# Reading an antibody interface with a YlxR domain protein

The starting design is an antibody Fv modelled against a positively charged surface of a YlxR domain-containing protein from Bacillota.

Target: MMQNKRVPKRTCVACRESGDKRELLRIVRTPEGEVKIDPTGKLNGRGAYVCKNKECFEKLQKTHALDKAFKMSVGSEFFEEAFKELFGEQ

Starting design: VH: QVQLVQSGAEVKKPGASVKVSCKAFGYDFEDSDMHWVRQAPGQGLEWVGWIDSEDGETRYAQKFQGRVTMTRDTSISTAYMELSRLRSDDTAVYYCAREDPMLIDAFSSWGQGTMVTVSS VL: DIQMTQSPSSVSASVGDRVTIACQASQYISNYLNWYQQRPGKAPQLLIYAASSLQSGVPSRFSGSGSGTDFTLTINSLQPEDFATYYCQQNLITPFTFGGGTKLEIK

Numbering is sequential along each chain, and binder residues are marked VH or VL. Every structure and outcome here is a computed prediction, untested by experiment.

Target Lys71, in a loop, forms salt bridges with VH Asp33 and Glu99 and lies against VH Trp50 and CDR-L3. Target Lys68, on a helix, pairs with VH Asp105. On the target's strands, Arg46 meets VH Asp33 and Asp52, while Arg29 meets VH Glu57. Each candidate is compared with its parent, the best design so far.

## VH Asp28Asn

Q: VH Asp28, in CDR-H1, has no stable target contact. Does making it an amide loosen the binder's hold?

A: No, the predicted hold is about the same. Asparagine finds no partner either, so the charge seems dispensable. The parent stays.

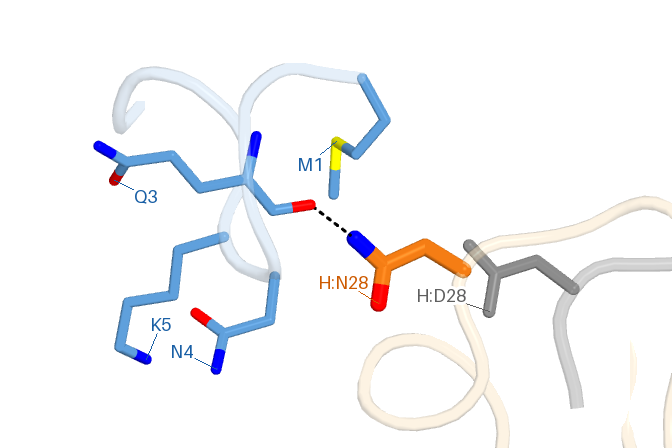
VH Asp28Asn is shown with the old side chain gray, the new one orange, and target Met1, Gln3, Asn4 and Lys5 blue. Dashes in these pictures mark polar contacts in a single prediction; the description keeps to bonds found in a majority of the models.

## VL Ser53Asn

Q: VL Ser53, in CDR-L2, makes no lasting contact. What does asparagine do to complex formation?

A: It is predicted to leave it essentially unaffected, probably because neither side chain engages the target. The substitution is set aside.

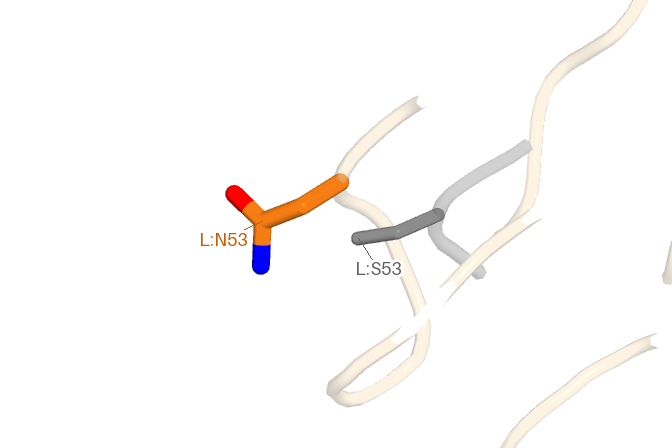
VL Ser53Asn has no target residue near enough to draw.

## VL Ser30Asn/Asn91Asp/Phe96Tyr

Q: In CDR-L1, VL Ser30 grazes target Thr63. In CDR-L3, the VL Asn91 backbone hydrogen-bonds to target Lys68, and VL Phe96 rests against target Lys71. Are these substitutions worth making?

A: Not for binding, as little change is expected, and the parent stays. VL Asp91 adds a salt bridge to target Lys68, but VL Asn30 and Tyr96 only brush the target. Target Lys71 loses its bridge to VH Asp33 and its backbone bond to VL Thr94, so gains and losses may cancel.

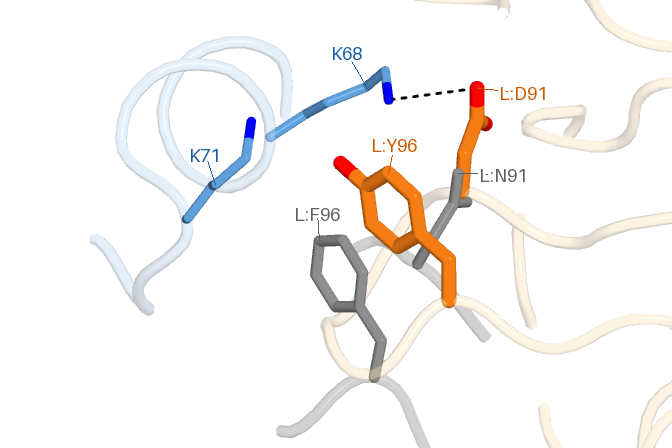
VL Asn91Asp/Phe96Tyr appears beside target Lys68 and Lys71.

## VH Asp28Asn with VL Ser30Asn/Phe96Tyr

Q: VH Asp28 is unengaged, VL Ser30 skims target Thr63, and VL Phe96 lies against target Lys71. Does this combination bind more tightly than the parent?

A: Yes, it is predicted to, and it becomes the parent. VL Asn30 hydrogen-bonds to the target Thr63 backbone. VL Tyr96 keeps the ring packing and hydrogen-bonds to both lysines, while target Lys71 trades its bridge to VH Asp33 for one to VH Asp105. VH Asn28 remains unengaged. The new hydrogen bonds plausibly explain the gain, though neither VL substitution is tested alone.

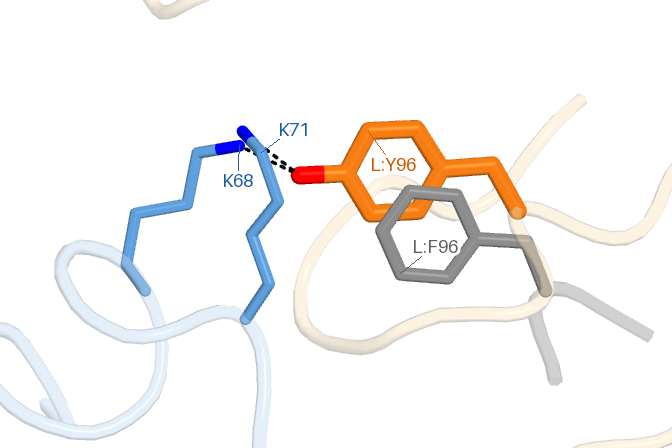
VL Phe96Tyr is drawn with target Lys68 and Lys71.

## VL Asn91Asp

Q: VL Asn91 holds target Lys68 through its own backbone. Would you expect a negative charge here to help engagement?

A: No, modelled engagement seems unaffected, and the parent stays. Aspartate keeps the backbone bond and bridges to target Lys68, but that lysine loses its bridge to VH Asp105 and its hydrogen bond to VL Tyr96. It appears simply to exchange partners.

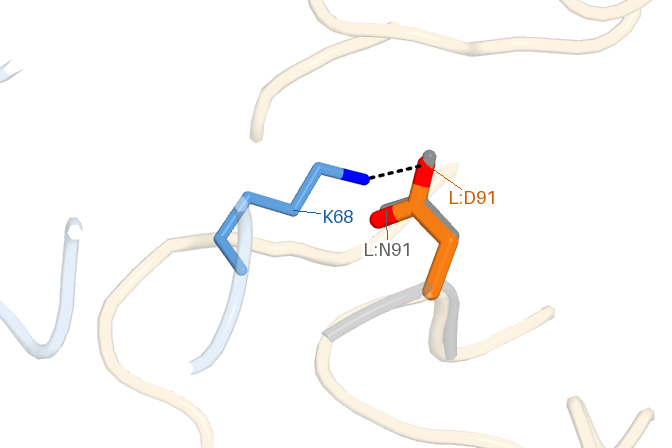
VL Asn91Asp sits beside target Lys68.

## VH Glu54Met/Asp105Tyr

Q: VH Glu54, in CDR-H2, has no regular partner, whereas VH Asp105, in CDR-H3, bridges to target Lys68 and Lys71. Is replacing both acids tolerated?

A: No, predicted affinity falls sharply, and the candidate is dropped. No reliable binding geometry emerges to show new contacts. Removing a carboxylate shared by the lysines is the likelier cause, although the pair cannot be separated.

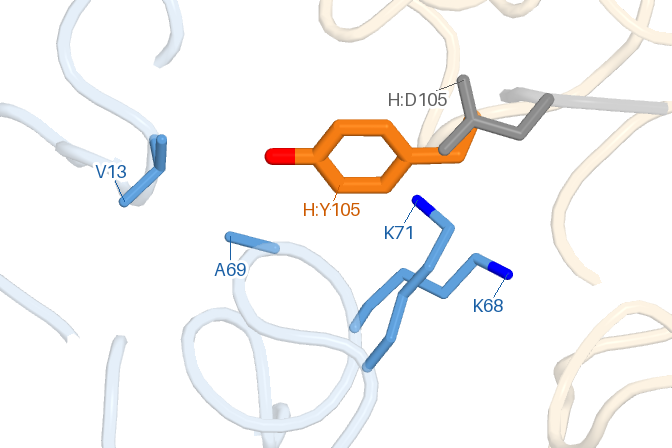
VH Asp105Tyr appears with target Val13, Lys68, Ala69 and Lys71.

## VH Glu99Asp/Ile104Val with VL Leu92Arg

Q: In CDR-H3, VH Glu99 pairs with target Lys71, and VH Ile104 brushes target Arg16 and Lys68. VL Leu92 leans on target Asp67 and Lys68. Do these substitutions reduce the hold?

A: Yes, the computed hold is greatly reduced, so the parent stays. The candidate's placement is uncertain. A shorter acid may fail to reach target Lys71, and arginine may be repelled by target Lys68.

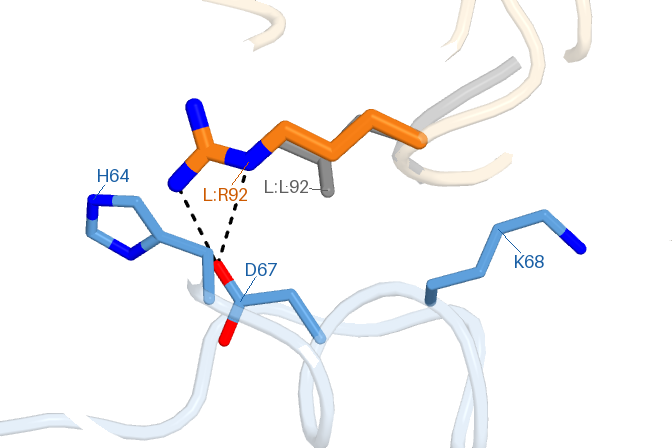
VL Leu92Arg is shown near target His64, Asp67 and Lys68.

## VH Arg59Leu/Pro101Thr with VL Asn30His

Q: VH Arg59, in CDR-H2, sits near the like-charged target Arg29 but hydrogen-bonds to the backbone of target Phe70 and Lys71. VH Pro101 has no persistent contact, and VL Asn30 bonds to the target Thr63 backbone. What happens to complex formation?

A: It is predicted to be strongly disfavoured, and the candidate is discarded without a dependable structure. Lost hydrogen bonds or a looser CDR-H3 might outweigh any relief of charge repulsion.

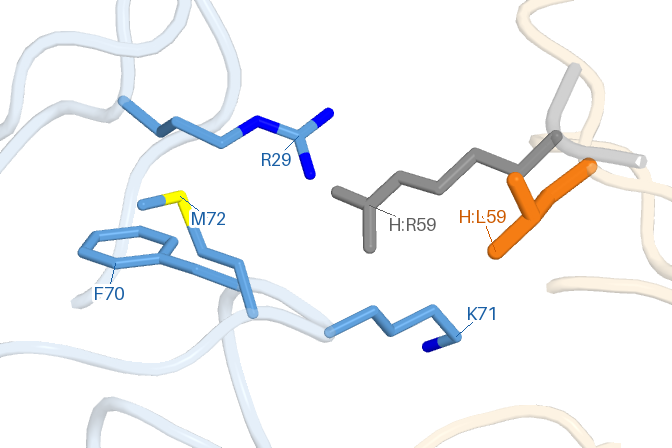
VH Arg59Leu is drawn among target Arg29, Phe70, Lys71 and Met72.

## VH Asp31Ser/Trp50Arg with VL Tyr28Arg

Q: VH Asp31 grazes target Arg6, VH Trp50 in CDR-H2 flanks target Lys71, and VL Tyr28 in CDR-L1 rests on target His64. Is this set worth making?

A: Probably not, since binding is predicted to fall steeply. The parent stays. The new contacts are unclear, but exchanging aromatic rings for arginines while removing an acid likely suits this positive surface poorly.

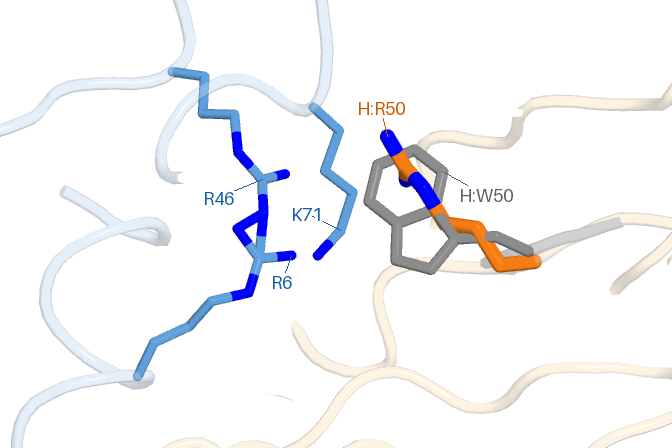
VH Trp50Arg is laid onto the parent's pose beside target Arg6, Arg46 and Lys71.

## VH Ser53Pro/Ile104Ser with VL Ser52Asp

Q: VH Ser53 and VL Ser52 make no sustained contact, and VH Ile104 only skims target Arg16 and Lys68. Does this candidate bind more tightly?

A: No, it is predicted to bind far less tightly and is dropped. It cannot be placed reliably, and the parent's contacts do not explain the loss. Proline might distort CDR-H2, which carries acids that meet the target's arginines.

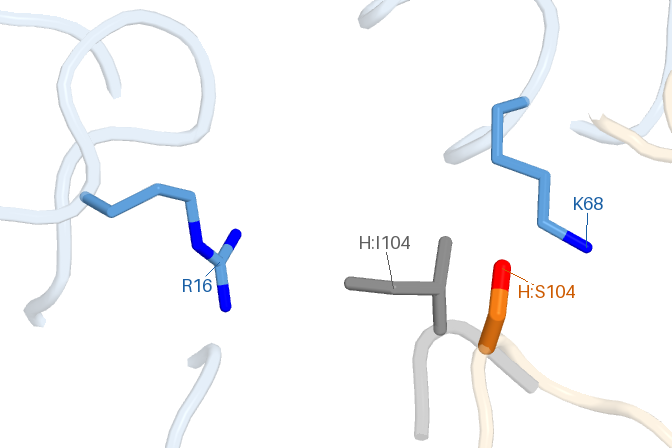
VH Ile104Ser appears near target Arg16 and Lys68.

## VH Asp105Tyr with VL Tyr32Leu/Asn91Gln

Q: VH Asp105 bridges to both lysines, while the VL Tyr32 ring and VL Asn91 backbone meet target Lys68. Would you expect these substitutions to help engagement?

A: No, they are expected to hinder it severely, and the parent stays. No trustworthy arrangement emerges, perhaps because the site around target Lys68 is disrupted. Both candidates containing VH Asp105Tyr fare badly, which casts suspicion on it without isolating it.

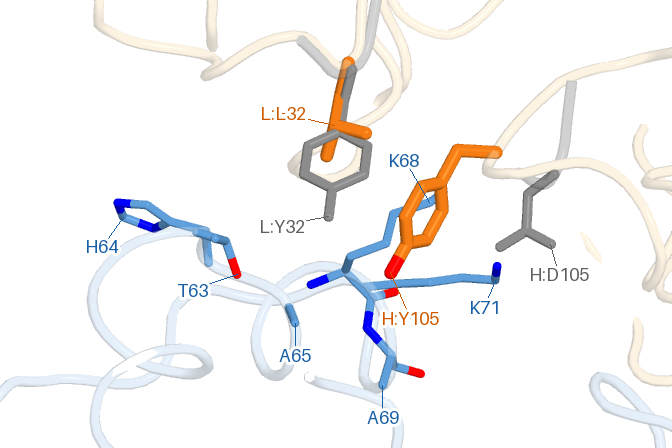
VH Asp105Tyr and VL Tyr32Leu are laid onto the parent's pose near target Thr63, His64, Lys68 and Lys71.

## VL Thr94Leu

Q: VL Thr94, in CDR-L3, lies against target Lys71, shares a backbone-to-backbone hydrogen bond with it, and also bonds to its backbone through the hydroxyl. Is leucine tolerated without loss of affinity?

A: Yes, predicted affinity even improves, and this becomes the parent. The hydroxyl's bond disappears, as does VL Tyr96 packing against target Lys71, but leucine keeps the main-chain bond and its own packing. A larger nonpolar group may better cover the lysine's hydrocarbon stem.

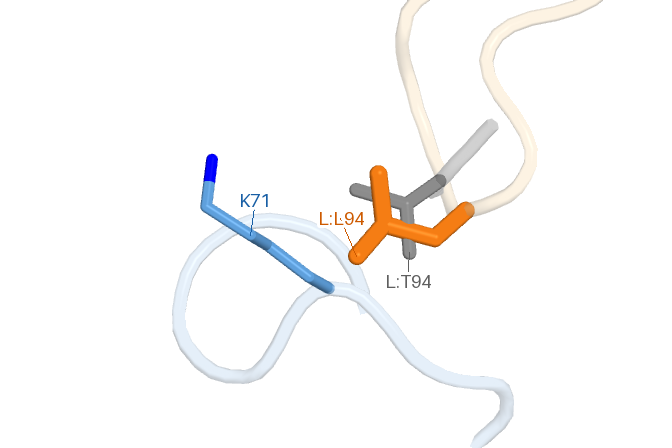
VL Thr94Leu sits beside target Lys71.

## VH Asp33Glu/Met102Gly with VL Asn91Asp

Q: VH Asp33, in CDR-H1, now only grazes target Lys71. VH Met102 has no steady partner, and the VL Asn91 backbone bonds to target Lys68. Do these substitutions weaken the hold?

A: Yes, the predicted hold is weaker, so the parent stays. VH Glu33 bridges to target Arg46 and Lys71, and VL Asp91 and VH Glu99 bridge to target Lys68, but VH Asp105 loses its bridges to both lysines. VH Gly102, which brushes target Arg16, may also make CDR-H3 too flexible. New salt bridges need not mean a net gain.

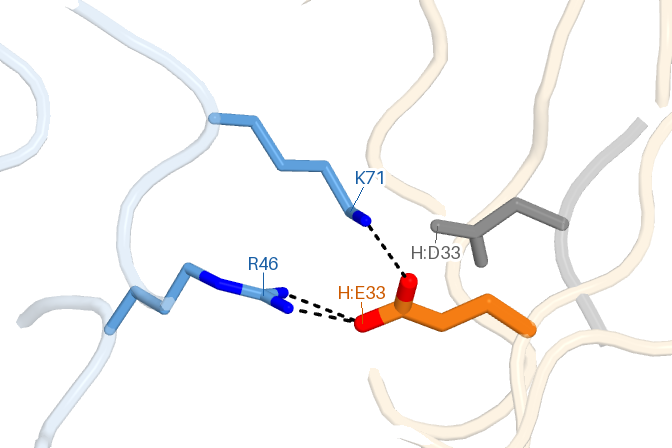
VH Asp33Glu is shown with target Arg46 and Lys71.

## VH Glu99Trp

Q: VH Glu99 forms a salt bridge with target Lys71. What do you predict for complex formation with tryptophan here?

A: It is predicted to be heavily disfavoured, and the substitution is rejected. The geometry is uncertain, but this time the loss belongs to a single position. Tryptophan removes the lysine's countercharge and probably crowds its site.

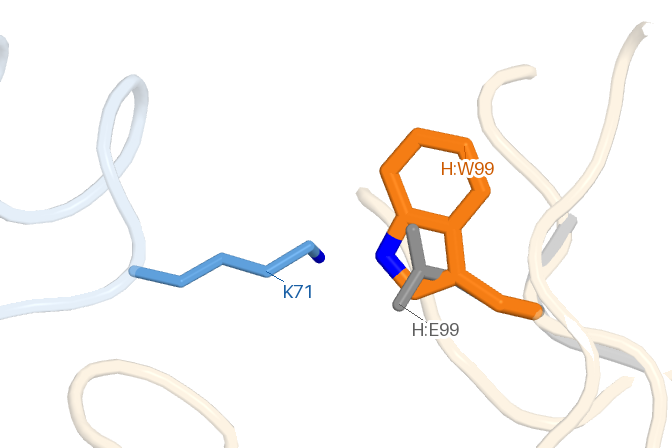
VH Glu99Trp is laid onto the parent's pose beside target Lys71.

## VH Ile104Asp with VL Asn91Asp

Q: VH Ile104 lightly touches target Lys68, to which the VL Asn91 backbone bonds. Is an aspartate at each position worth it?

A: Probably, yes. A gain in binding is predicted, and both are carried forward. The VH Asp104 backbone hydrogen-bonds to target Lys68, and VL Asp91 adds a salt bridge, although VL Tyr96 loses its bond to that lysine. Elsewhere, VH Asp33 bridges to target Arg46 and VL Tyr32 bonds to the target Thr63 backbone. VL Asn91Asp alone is neutral in an earlier parent, so the gain may come from VH Asp104 or from the acids together.

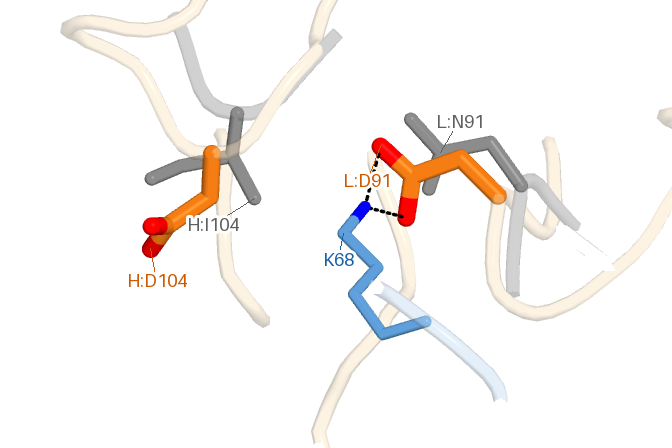
VH Ile104Asp and VL Asn91Asp appear with target Lys68.

## VL Ile93Gly

Q: VL Ile93, in CDR-L3, nestles against target Lys71 and Met72. Does the glycine candidate bind more tightly than the parent?

A: No, it is modelled to bind less tightly, and the parent stays. Glycine makes no stable contact, VL Leu92 loses its packing against target Asp67 and Lys68, and VL Tyr28 loses its packing against target His64. Isoleucine likely helps seat its neighbours as well.

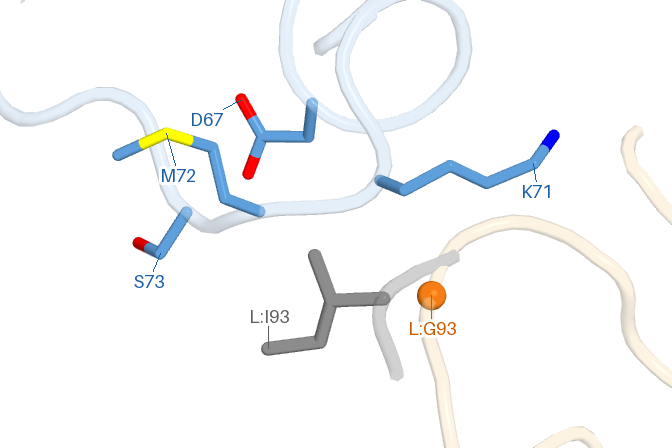
VL Ile93Gly is drawn with target Asp67, Lys71, Met72 and Ser73.

## What this target wants from a binder

The best design carries VH Asp28Asn/Ile104Asp and VL Ser30Asn/Asn91Asp/Thr94Leu/Phe96Tyr. It is predicted to bind far better than the start, with moderate confidence in the modelled interface.

Final design: VH: QVQLVQSGAEVKKPGASVKVSCKAFGYNFEDSDMHWVRQAPGQGLEWVGWIDSEDGETRYAQKFQGRVTMTRDTSISTAYMELSRLRSDDTAVYYCAREDPMLDDAFSSWGQGTMVTVSS VL: DIQMTQSPSSVSASVGDRVTIACQASQYINNYLNWYQQRPGKAPQLLIYAASSLQSGVPSRFSGSGSGTDFTLTINSLQPEDFATYYCQQDLILPYTFGGGTKLEIK

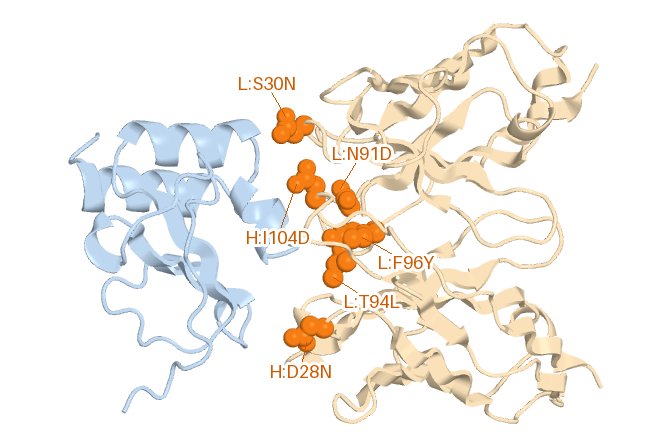
The whole final complex shows the target in pale blue, the binder in pale orange, and side chains that differ from the start as orange spheres.

The predictions favour surrounding target Lys68 and Lys71 with acids for their charged tips and nonpolar surfaces for their stems. For target Lys68, that means aspartates at VH 104, VH 105 and VL 91, with packing from VL Tyr32 and Leu92. For target Lys71, it means VH Glu99, packing from VH Trp50 and VL Ile93 and Leu94, and a hydrogen bond from VL Tyr96.

Around this core, the favoured design keeps VH Asp33 and Asp52 at target Arg46, VH Glu57 at target Arg29, and VL Tyr28 against target His64. VL Asn30 and Tyr32 supply polar groups for the target Thr63 backbone.

The predictions argue against tryptophan at VH 99 and glycine at VL 93. Less directly, through combined substitutions, they discourage adding arginines, replacing VH Asp105, and moving proline or glycine into or out of the VH loops. An extra acid is best judged by the whole network, since it may merely displace another.